Designing an antibody against an ArnR1-like winged helix-turn-helix domain-containing protein

The surface that the antibody covers on this ArnR1-like winged helix-turn-helix domain-containing protein centres on a helix that mixes nonpolar side chains with threonines and glutamates. It extends to the preceding loop and to neighbouring helices. The structures and binding changes described here are predictions of a computational model, not experimental observations.

Target sequence: MVLNSSQKLIVYALSEFYNSLNQPLTEKPVHVRTSKITFIELLETAMIISAHKRALYKNIEFLEQQKYITYRNHMIAFTAKGLKELAKINKEIECYHALKQYFQTIEKPKRKLQTVMRE

Starting antibody variable domains: VH: QVQLVESGGGVVQPGRSLRLSCAASGFTLSDYVMHWVRQAPGKGLEWVAVMGFDEREKDYVDSVKGRFTISRDNSKNTLYLQMNRLRAEDTAVYYCARLNLFEPLSSDRKPYYGKDVWGQGTTVTVSS VL: DIQMTQSPSSLSASVGDRVTITCRASQGISKFLGWYQQKPGKAPKRLIYAASKLASGVPSRFSGSGSGTEFTLTISSVQPEDFVTYYCLQYLTYPLTFGGGTKVEIK

Computed backbone of the complex, before any changes:
Amino acid sequence: MVLNSSQKLIVYALSEFYNSLNQPLTEKPVHVRTSKITFIELLETAMIISAHKRALYKNIEFLEQQKYITYRNHMIAFTAKGLKELAKINKEIECYHALKQYFQTIEKPKRKLQTVMRE
Amino acid sequence: QVQLVESGGGVVQPGRSLRLSCAASGFTLSDYVMHWVRQAPGKGLEWVAVMGFDEREKDYVDSVKGRFTISRDNSKNTLYLQMNRLRAEDTAVYYCARLNLFEPLSSDRKPYYGKDVWGQGTTVTVSS
Amino acid sequence: DIQMTQSPSSLSASVGDRVTITCRASQGISKFLGWYQQKPGKAPKRLIYAASKLASGVPSRFSGSGSGTEFTLTISSVQPEDFVTYYCLQYLTYPLTFGGGTKVEIK
Repeated sequence: MVLNSSQKLIVYALSEFYNSLNQPLTEKPVHVRTSKITFIELLETAMIISAHKRALYKNIEFLEQQKYITYRNHMIAFTAKGLKELAKINKEIECYHALKQYFQTIEKPKRKLQTVMRE
Repeated sequence: QVQLVESGGGVVQPGRSLRLSCAASGFTLSDYVMHWVRQAPGKGLEWVAVMGFDEREKDYVDSVKGRFTISRDNSKNTLYLQMNRLRAEDTAVYYCARLNLFEPLSSDRKPYYGKDVWGQGTTVTVSS
Repeated sequence: DIQMTQSPSSLSASVGDRVTITCRASQGISKFLGWYQQKPGKAPKRLIYAASKLASGVPSRFSGSGSGTEFTLTISSVQPEDFVTYYCLQYLTYPLTFGGGTKVEIK
């Protein structure tokens, strides 16, 4: 099963939310106190990753049904399957970051060098 | 103009029921997470209940679980709080609120997104 | 549930004084904390969100700081209209919880 882009973004957003709370991702779910309502409100407010509200709910339900996350007493936690998928996502992000840094190095020539190179 | 108006408060005996209404104007209720907050006479604020974007997503303070039900009628743009088996400690002013708790990532696009909206409150008195 | 311990419960100040109110969370809440002002007989009004960000239309004499478990509301030069009650609110997780409140009284 391959997650679509929206589903990957939701998985990544949850990991960054937990990181902001200084919560180790490998700890048992009882240490994470993120409710579905809180997480969806945060995602909806973040307009860059926000799609239709119904789509956000459907994607979270899909991630739960496919065992990437688990939901108990209003708390969301990663499963082992979810953490494996997160690792793949983080490798993809590392690739994008490396590309960005590579082109930032190329794209910032010094003014004097840029003038000489034109002629 | 964005506005919330509560109604349905009153004086009732313990064990009875009341339904509070919160009529919204100037915005669509289902686009926001909505809350009930109460304040007992001379006391602090207490959060009571939340309705998420999906009306199936609800939560309550423990003292009212099983007795109170939050609900929404989108056709009337109205939020409700059904209060059953009322107790003396439920005596309070009840506020309906759009708290707008989270900051948008693109803060330059939604200047009104961070504004909280409260009703004027409706008073519930539970006494013999 | 996350408990919010707000202190002091009341304080006295003169116009122009610097006033500091604190809230402590029973567990880490990052920056998911708001500060509210309430005048007698009125609904609350948000002053600060995300621990330190000023709500629209709020005077710049109000400021918030803190992250994690310790948070502070500061009024740099208290004005006559500021002698009212203040509450913090944690909004990381449900149930949402307010601090016990701080009444700022004129000396």

Heavy-chain residues carry the prefix H:, light-chain residues carry L:, and target residues have no prefix. Numbering runs sequentially along each chain and follows no antibody scheme. Each mutant is made from, and compared with, the working design, meaning the best one so far.

1. What happens when H:E57Y and L:L92W introduce aromatic rings? H:E57 forms a salt bridge with K36 and rests against I37 and Y57, while L:L92 lies on F17 and L21. The pair is expected to hurt badly, so the starting antibody remains the working design. The mutant has no reliable predicted placement on the target. Loss of the salt bridge or crowding by tryptophan could be responsible, but the two cannot be separated.

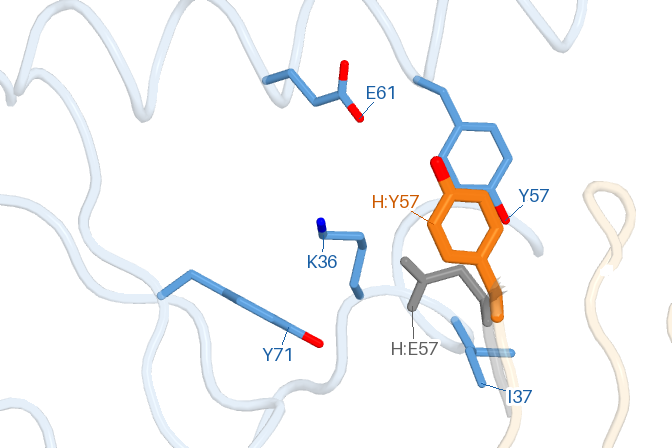
H:E57Y is overlaid on the earlier design's pose near K36, I37, Y57, E61 and Y71, with the old side chain gray, the new one orange and target residues blue. In every panel, a dashed line is a polar contact in that particular model; the text follows the consensus of the predictions, so the two can differ.

2. How do H:D59L and H:L101R fare? H:D59, in the second heavy-chain binding loop, only grazes H74, and H:L101, in the third, hardly reaches E41. Together they are expected to help, and both enter the working design. H:L59 settles against I37, while H:R101 lies along T38 and E41, hydrogen bonding to the first and forming a salt bridge with the second. Each new side chain appears to suit its neighbours, although neither can take the credit alone.

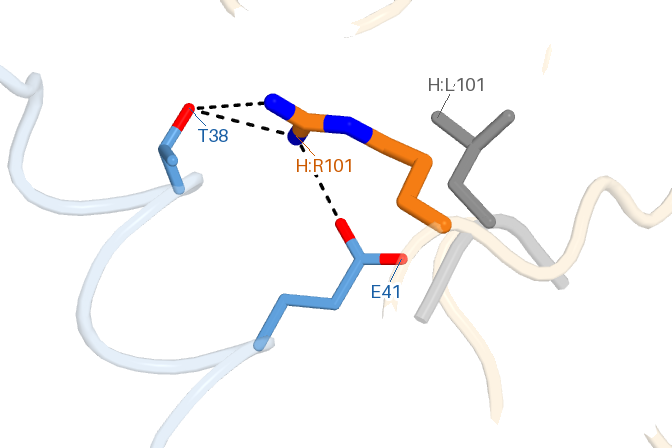
H:L101R is shown with T38 and E41.

3. What do the arginines of H:P104R and L:Y94R do? H:P104 sits against T45, and the ring of L:Y94 against I37. These mutations are expected to hurt severely and are dropped. No trustworthy bound arrangement emerges. Removing proline may loosen the long third heavy-chain loop, or a long, positive side chain may fit poorly at either site.

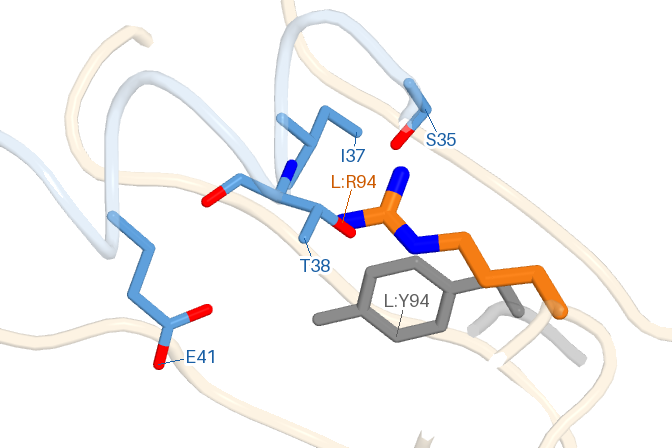
L:Y94R is overlaid on the earlier design's pose beside S35, I37, T38 and E41.

4. Does leucine suit the sites changed by H:V33L and H:R109L? In the working design, H:V33 touches E41, and H:R109 pairs with E44 while leaning on M47. The combination is expected to hurt, and neither mutation is kept. H:L33 reaches both I37 and E41, and H:R101 gains a hydrogen bond to E41 involving the backbone. H:L109 still meets M47 but cannot form the salt bridge with E44, a loss that may outweigh those gains.

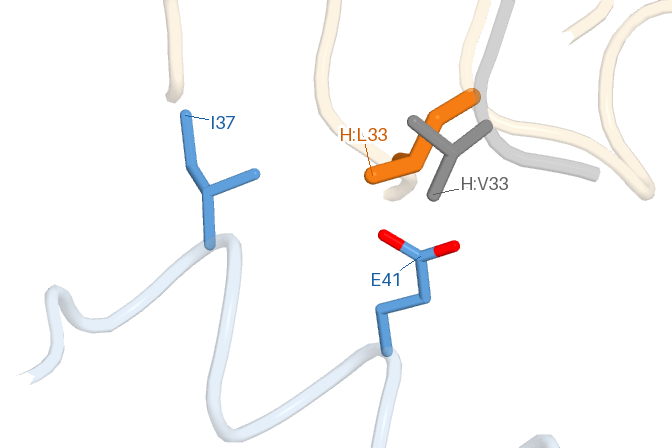
H:V33L is shown with I37 and E41.

5. What follows from combining H:E57K with H:L99F? H:E57 is the salt-bridge partner of K36 and also contacts I37 and Y57, whereas H:L99 just brushes E41. The change is expected to hurt greatly, leaving the working design as it is. The mutant cannot be placed with confidence. Lysine would plausibly repel K36, though the bulkier phenylalanine may also contribute.

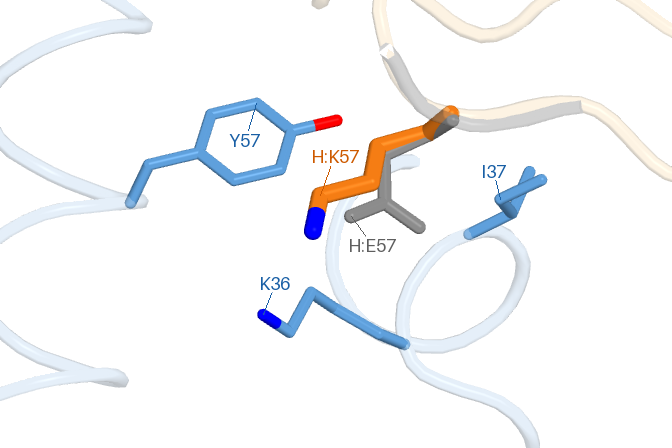
H:E57K is overlaid on the earlier design's pose near K36, I37 and Y57.

6. How does the interface respond to the polar amides of H:L99N and H:P104Q? H:L99 has only a glancing contact with E41, and H:P104 rests on T45. This pair is expected to hurt a great deal and is set aside. With no dependable pose, there are no contacts to explain the result. One possibility is that the original residues support the shape of their loop.

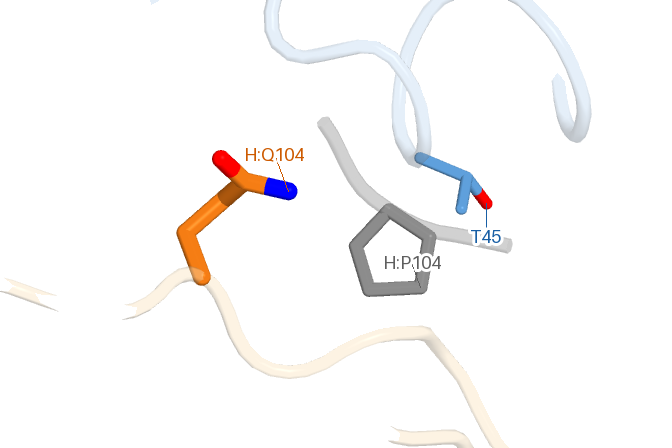
H:P104Q is overlaid on the earlier design's pose next to T45.

7. What does L:Y94E do on its own? It replaces the tyrosine lying against I37 with a smaller, negatively charged side chain. The mutation is expected to help greatly and joins the working design. L:E94 hydrogen bonds to S35 and T38, and both L:Q27 and L:T93 gain contact with V32. S35 and T38 lie at the start of the central helix, where hydrogen-bond donors and a partial positive charge probably welcome a carboxylate. That reading also fits the poor showing of the mutant with arginine here.

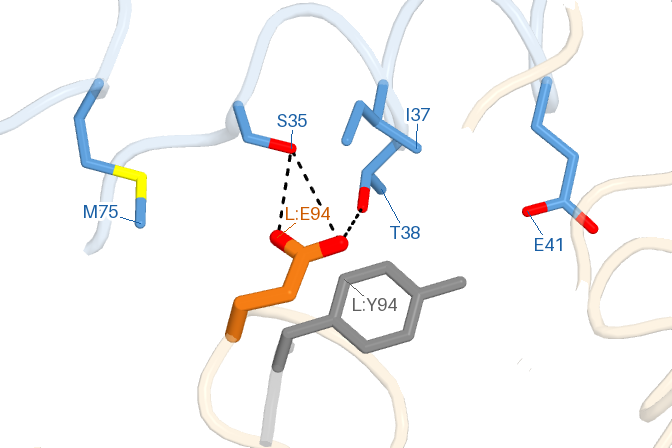
L:Y94E is shown with S35, I37, T38, E41 and M75.

8. What comes of H:V33N together with L:T93W? H:V33 contacts I37 and E41, while L:T93 touches V32 and hydrogen bonds to the backbone of R33. These mutations are expected to hurt, so neither is carried forward. H:N33 stays against I37 and hydrogen bonds to E41. L:W93 spreads over L21, V32, R33 and T34 but lacks the backbone bond. Elsewhere, H:E57 gains a hydrogen bond to Y71, H:D31 trades its K53 salt bridge for a backbone hydrogen bond, H:F53 leaves E41, and L:F32 leaves F17. The new contacts seem not to repay those displaced.

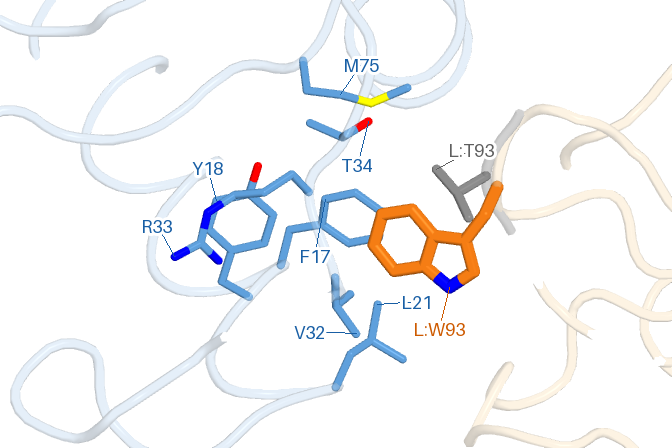
L:T93W is shown amid target residues including F17, L21, V32, R33 and T34.

9. Where do H:S30T and H:R56H leave the design? H:S30 scarcely meets K53, and H:R56 forms a salt bridge with E61. The pair is expected to make little difference, and the working design stands. H:T30 is as marginal as the serine, and H:H56 has no consistent target contact. The E61 salt bridge therefore looks dispensable, perhaps because water competes for those charges.

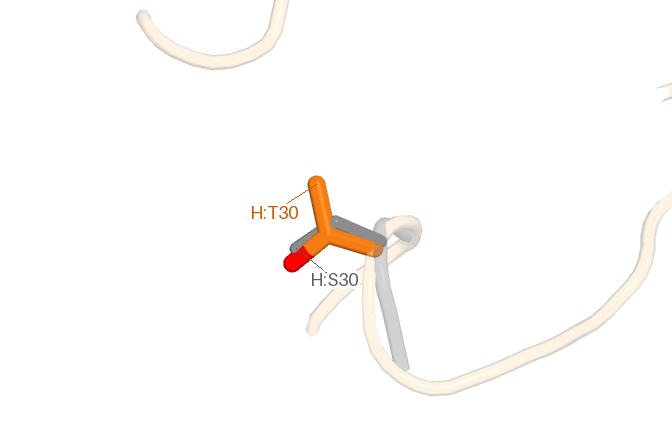
H:S30T is shown with no target residue close enough to be drawn.

10. What if H:F102T removes a ring while L:T93Y adds one? H:F102 covers T38, E41, L42 and T45, and L:T93 contacts V32 and bonds to the R33 backbone. The exchange is expected to hurt substantially and is discarded. H:T102 retains only L42. L:Y93 touches V32 and R33 and hydrogen bonds to Q23, but the backbone bond disappears, and L:Q27 and L:L92 lose V32. Reduced coverage of the central helix and a disturbed fit on the loop are both plausible causes.

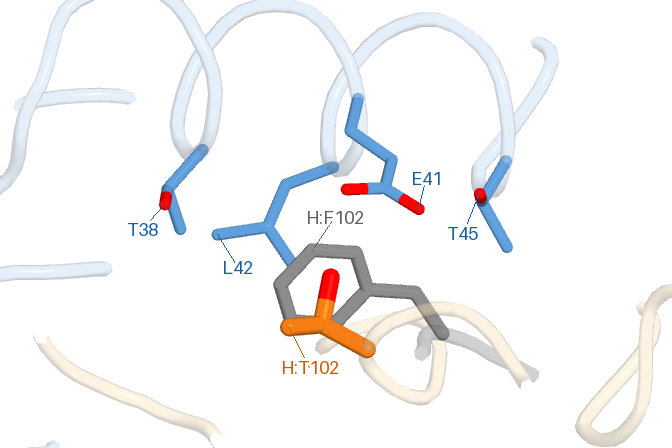
H:F102T is shown with T38, E41, L42 and T45.

11. How does H:E57K fare when its partner is H:P104T? H:E57 lies against K36, I37 and Y57 and pairs with the charge of K36, while H:P104 now only skims T45 and A46. This pairing is expected to hurt sharply and is not retained. H:K57 keeps I37 and Y57 and finds a salt bridge with E61, but it sits close to the positive K36. H:T104 hardly contacts T45. Repulsion is a likely cost, although every mutant lacking this proline also fares very poorly, so loop shape may matter too.

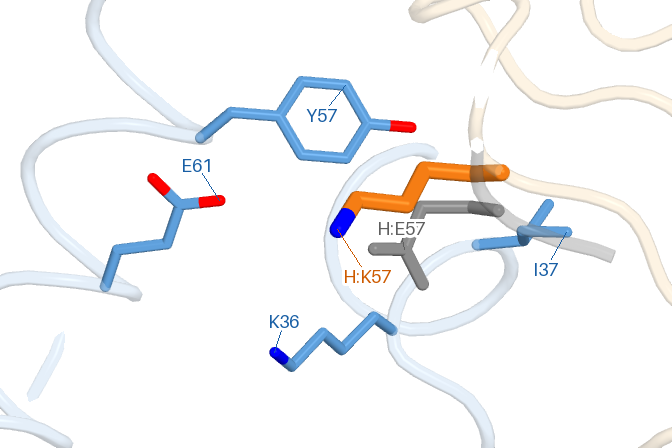
H:E57K is shown with K36, I37, Y57 and E61.

12. What is the effect of L:S30P alone? This serine in the first light-chain binding loop lightly brushes S20 and L21. Predicted binding is essentially unchanged, and serine stays. L:P30 does rest against L21, but a small nonpolar contact at the rim apparently adds little.

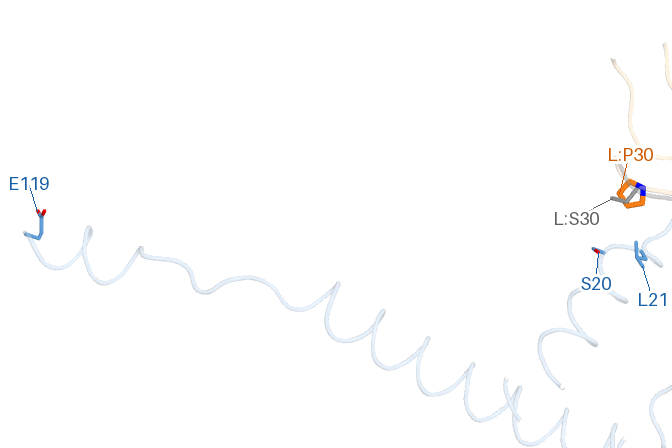
L:S30P is shown with S20, L21 and E119.

13. What results from H:G52V with H:R101N? H:G52 is only just in reach of I37 and Y57, while H:R101 hydrogen bonds to T38 and pairs with E41. The mutations are expected to hurt heavily, and both are left out. H:V52 contacts I37, but H:N101 merely grazes E41, and the antibody shifts on the target. L:L92 gains a backbone hydrogen bond with T38, yet it and L:Q27 lose V32, and H:F53 loses E41. Asparagine is probably too short to stand in for arginine and lacks its charge, and valine may also crowd the space that glycine leaves open.

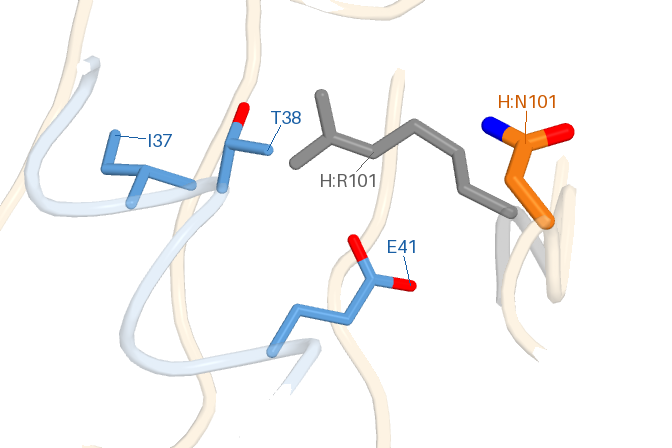
H:R101N is shown with I37, T38 and E41.

14. Does side-chain shape matter in H:L105I and L:L92V? H:L105 lies on A46 and I48, and L:L92 on F17, L21 and V32. The two are expected to help and become part of the working design. H:I105 keeps both neighbours and adds a backbone-to-backbone hydrogen bond with A46. L:V92 holds F17 and L21 while giving up V32. In addition, H:E57 hydrogen bonds to Y57, and L:S30 meets S20. Side chains that branch nearer the backbone may let the loops seat more closely, but the share due to each mutation is unknown.

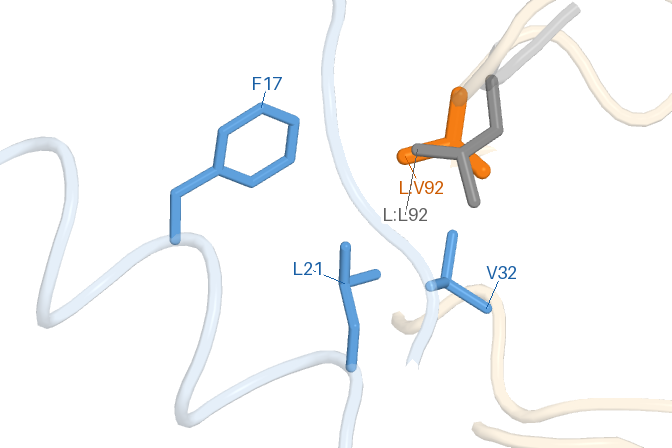
L:L92V is shown with F17, L21 and V32.

The best design overall is mutant 14, which carries H:D59L, H:L101R, H:L105I, L:L92V and L:Y94E. It is predicted to bind far better than the starting antibody, and its interface is modelled with confidence.

Final sequences: VH: QVQLVESGGGVVQPGRSLRLSCAASGFTLSDYVMHWVRQAPGKGLEWVAVMGFDEREKLYVDSVKGRFTISRDNSKNTLYLQMNRLRAEDTAVYYCARLNRFEPISSDRKPYYGKDVWGQGTTVTVSS VL: DIQMTQSPSSLSASVGDRVTITCRASQGISKFLGWYQQKPGKAPKRLIYAASKLASGVPSRFSGSGSGTEFTLTISSVQPEDFVTYYCLQYVTEPLTFGGGTKVEIK

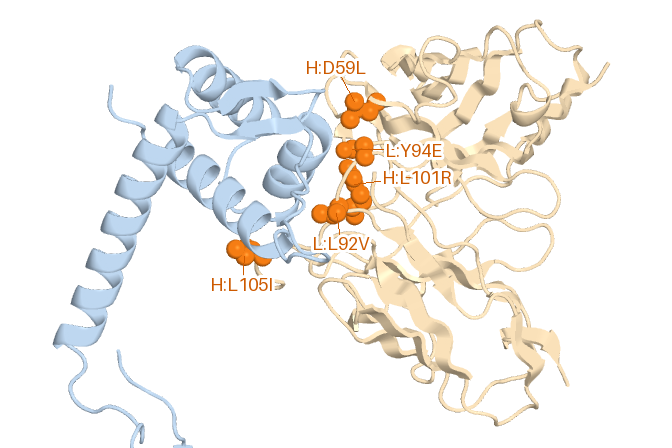
The whole final complex is shown with the target pale blue, the binder pale orange and the side chains that differ from the start as orange spheres.

Against this target, the predictions favor matched polar partners along the central helix. The clearest case is glutamate at L:94, which bonds to S35 and T38 and is expected to help greatly by itself. Paired mutations also support arginine at H:101 for T38 and E41, and glutamate at H:57 for K36.

Around these, the favored contacts are mostly nonpolar. H:F53 and H:F102 lay rings on the helix, and H:V33, H:V50 and H:L59 surround I37. Compact branched residues suit the flanks, with H:I105 at A46 and I48, L:V92 at F17 and L21, and L:T93 supplying a hydrogen bond to the R33 backbone.

The predictions argue against positive charge at H:57 or L:94, large rings at L:93, short polar residues at H:101 or H:102, and replacing H:L99 or H:P104, although each warning rests on double mutants. They favor preserving the central hydrogen bonds and charge pairs over simply touching more of the target.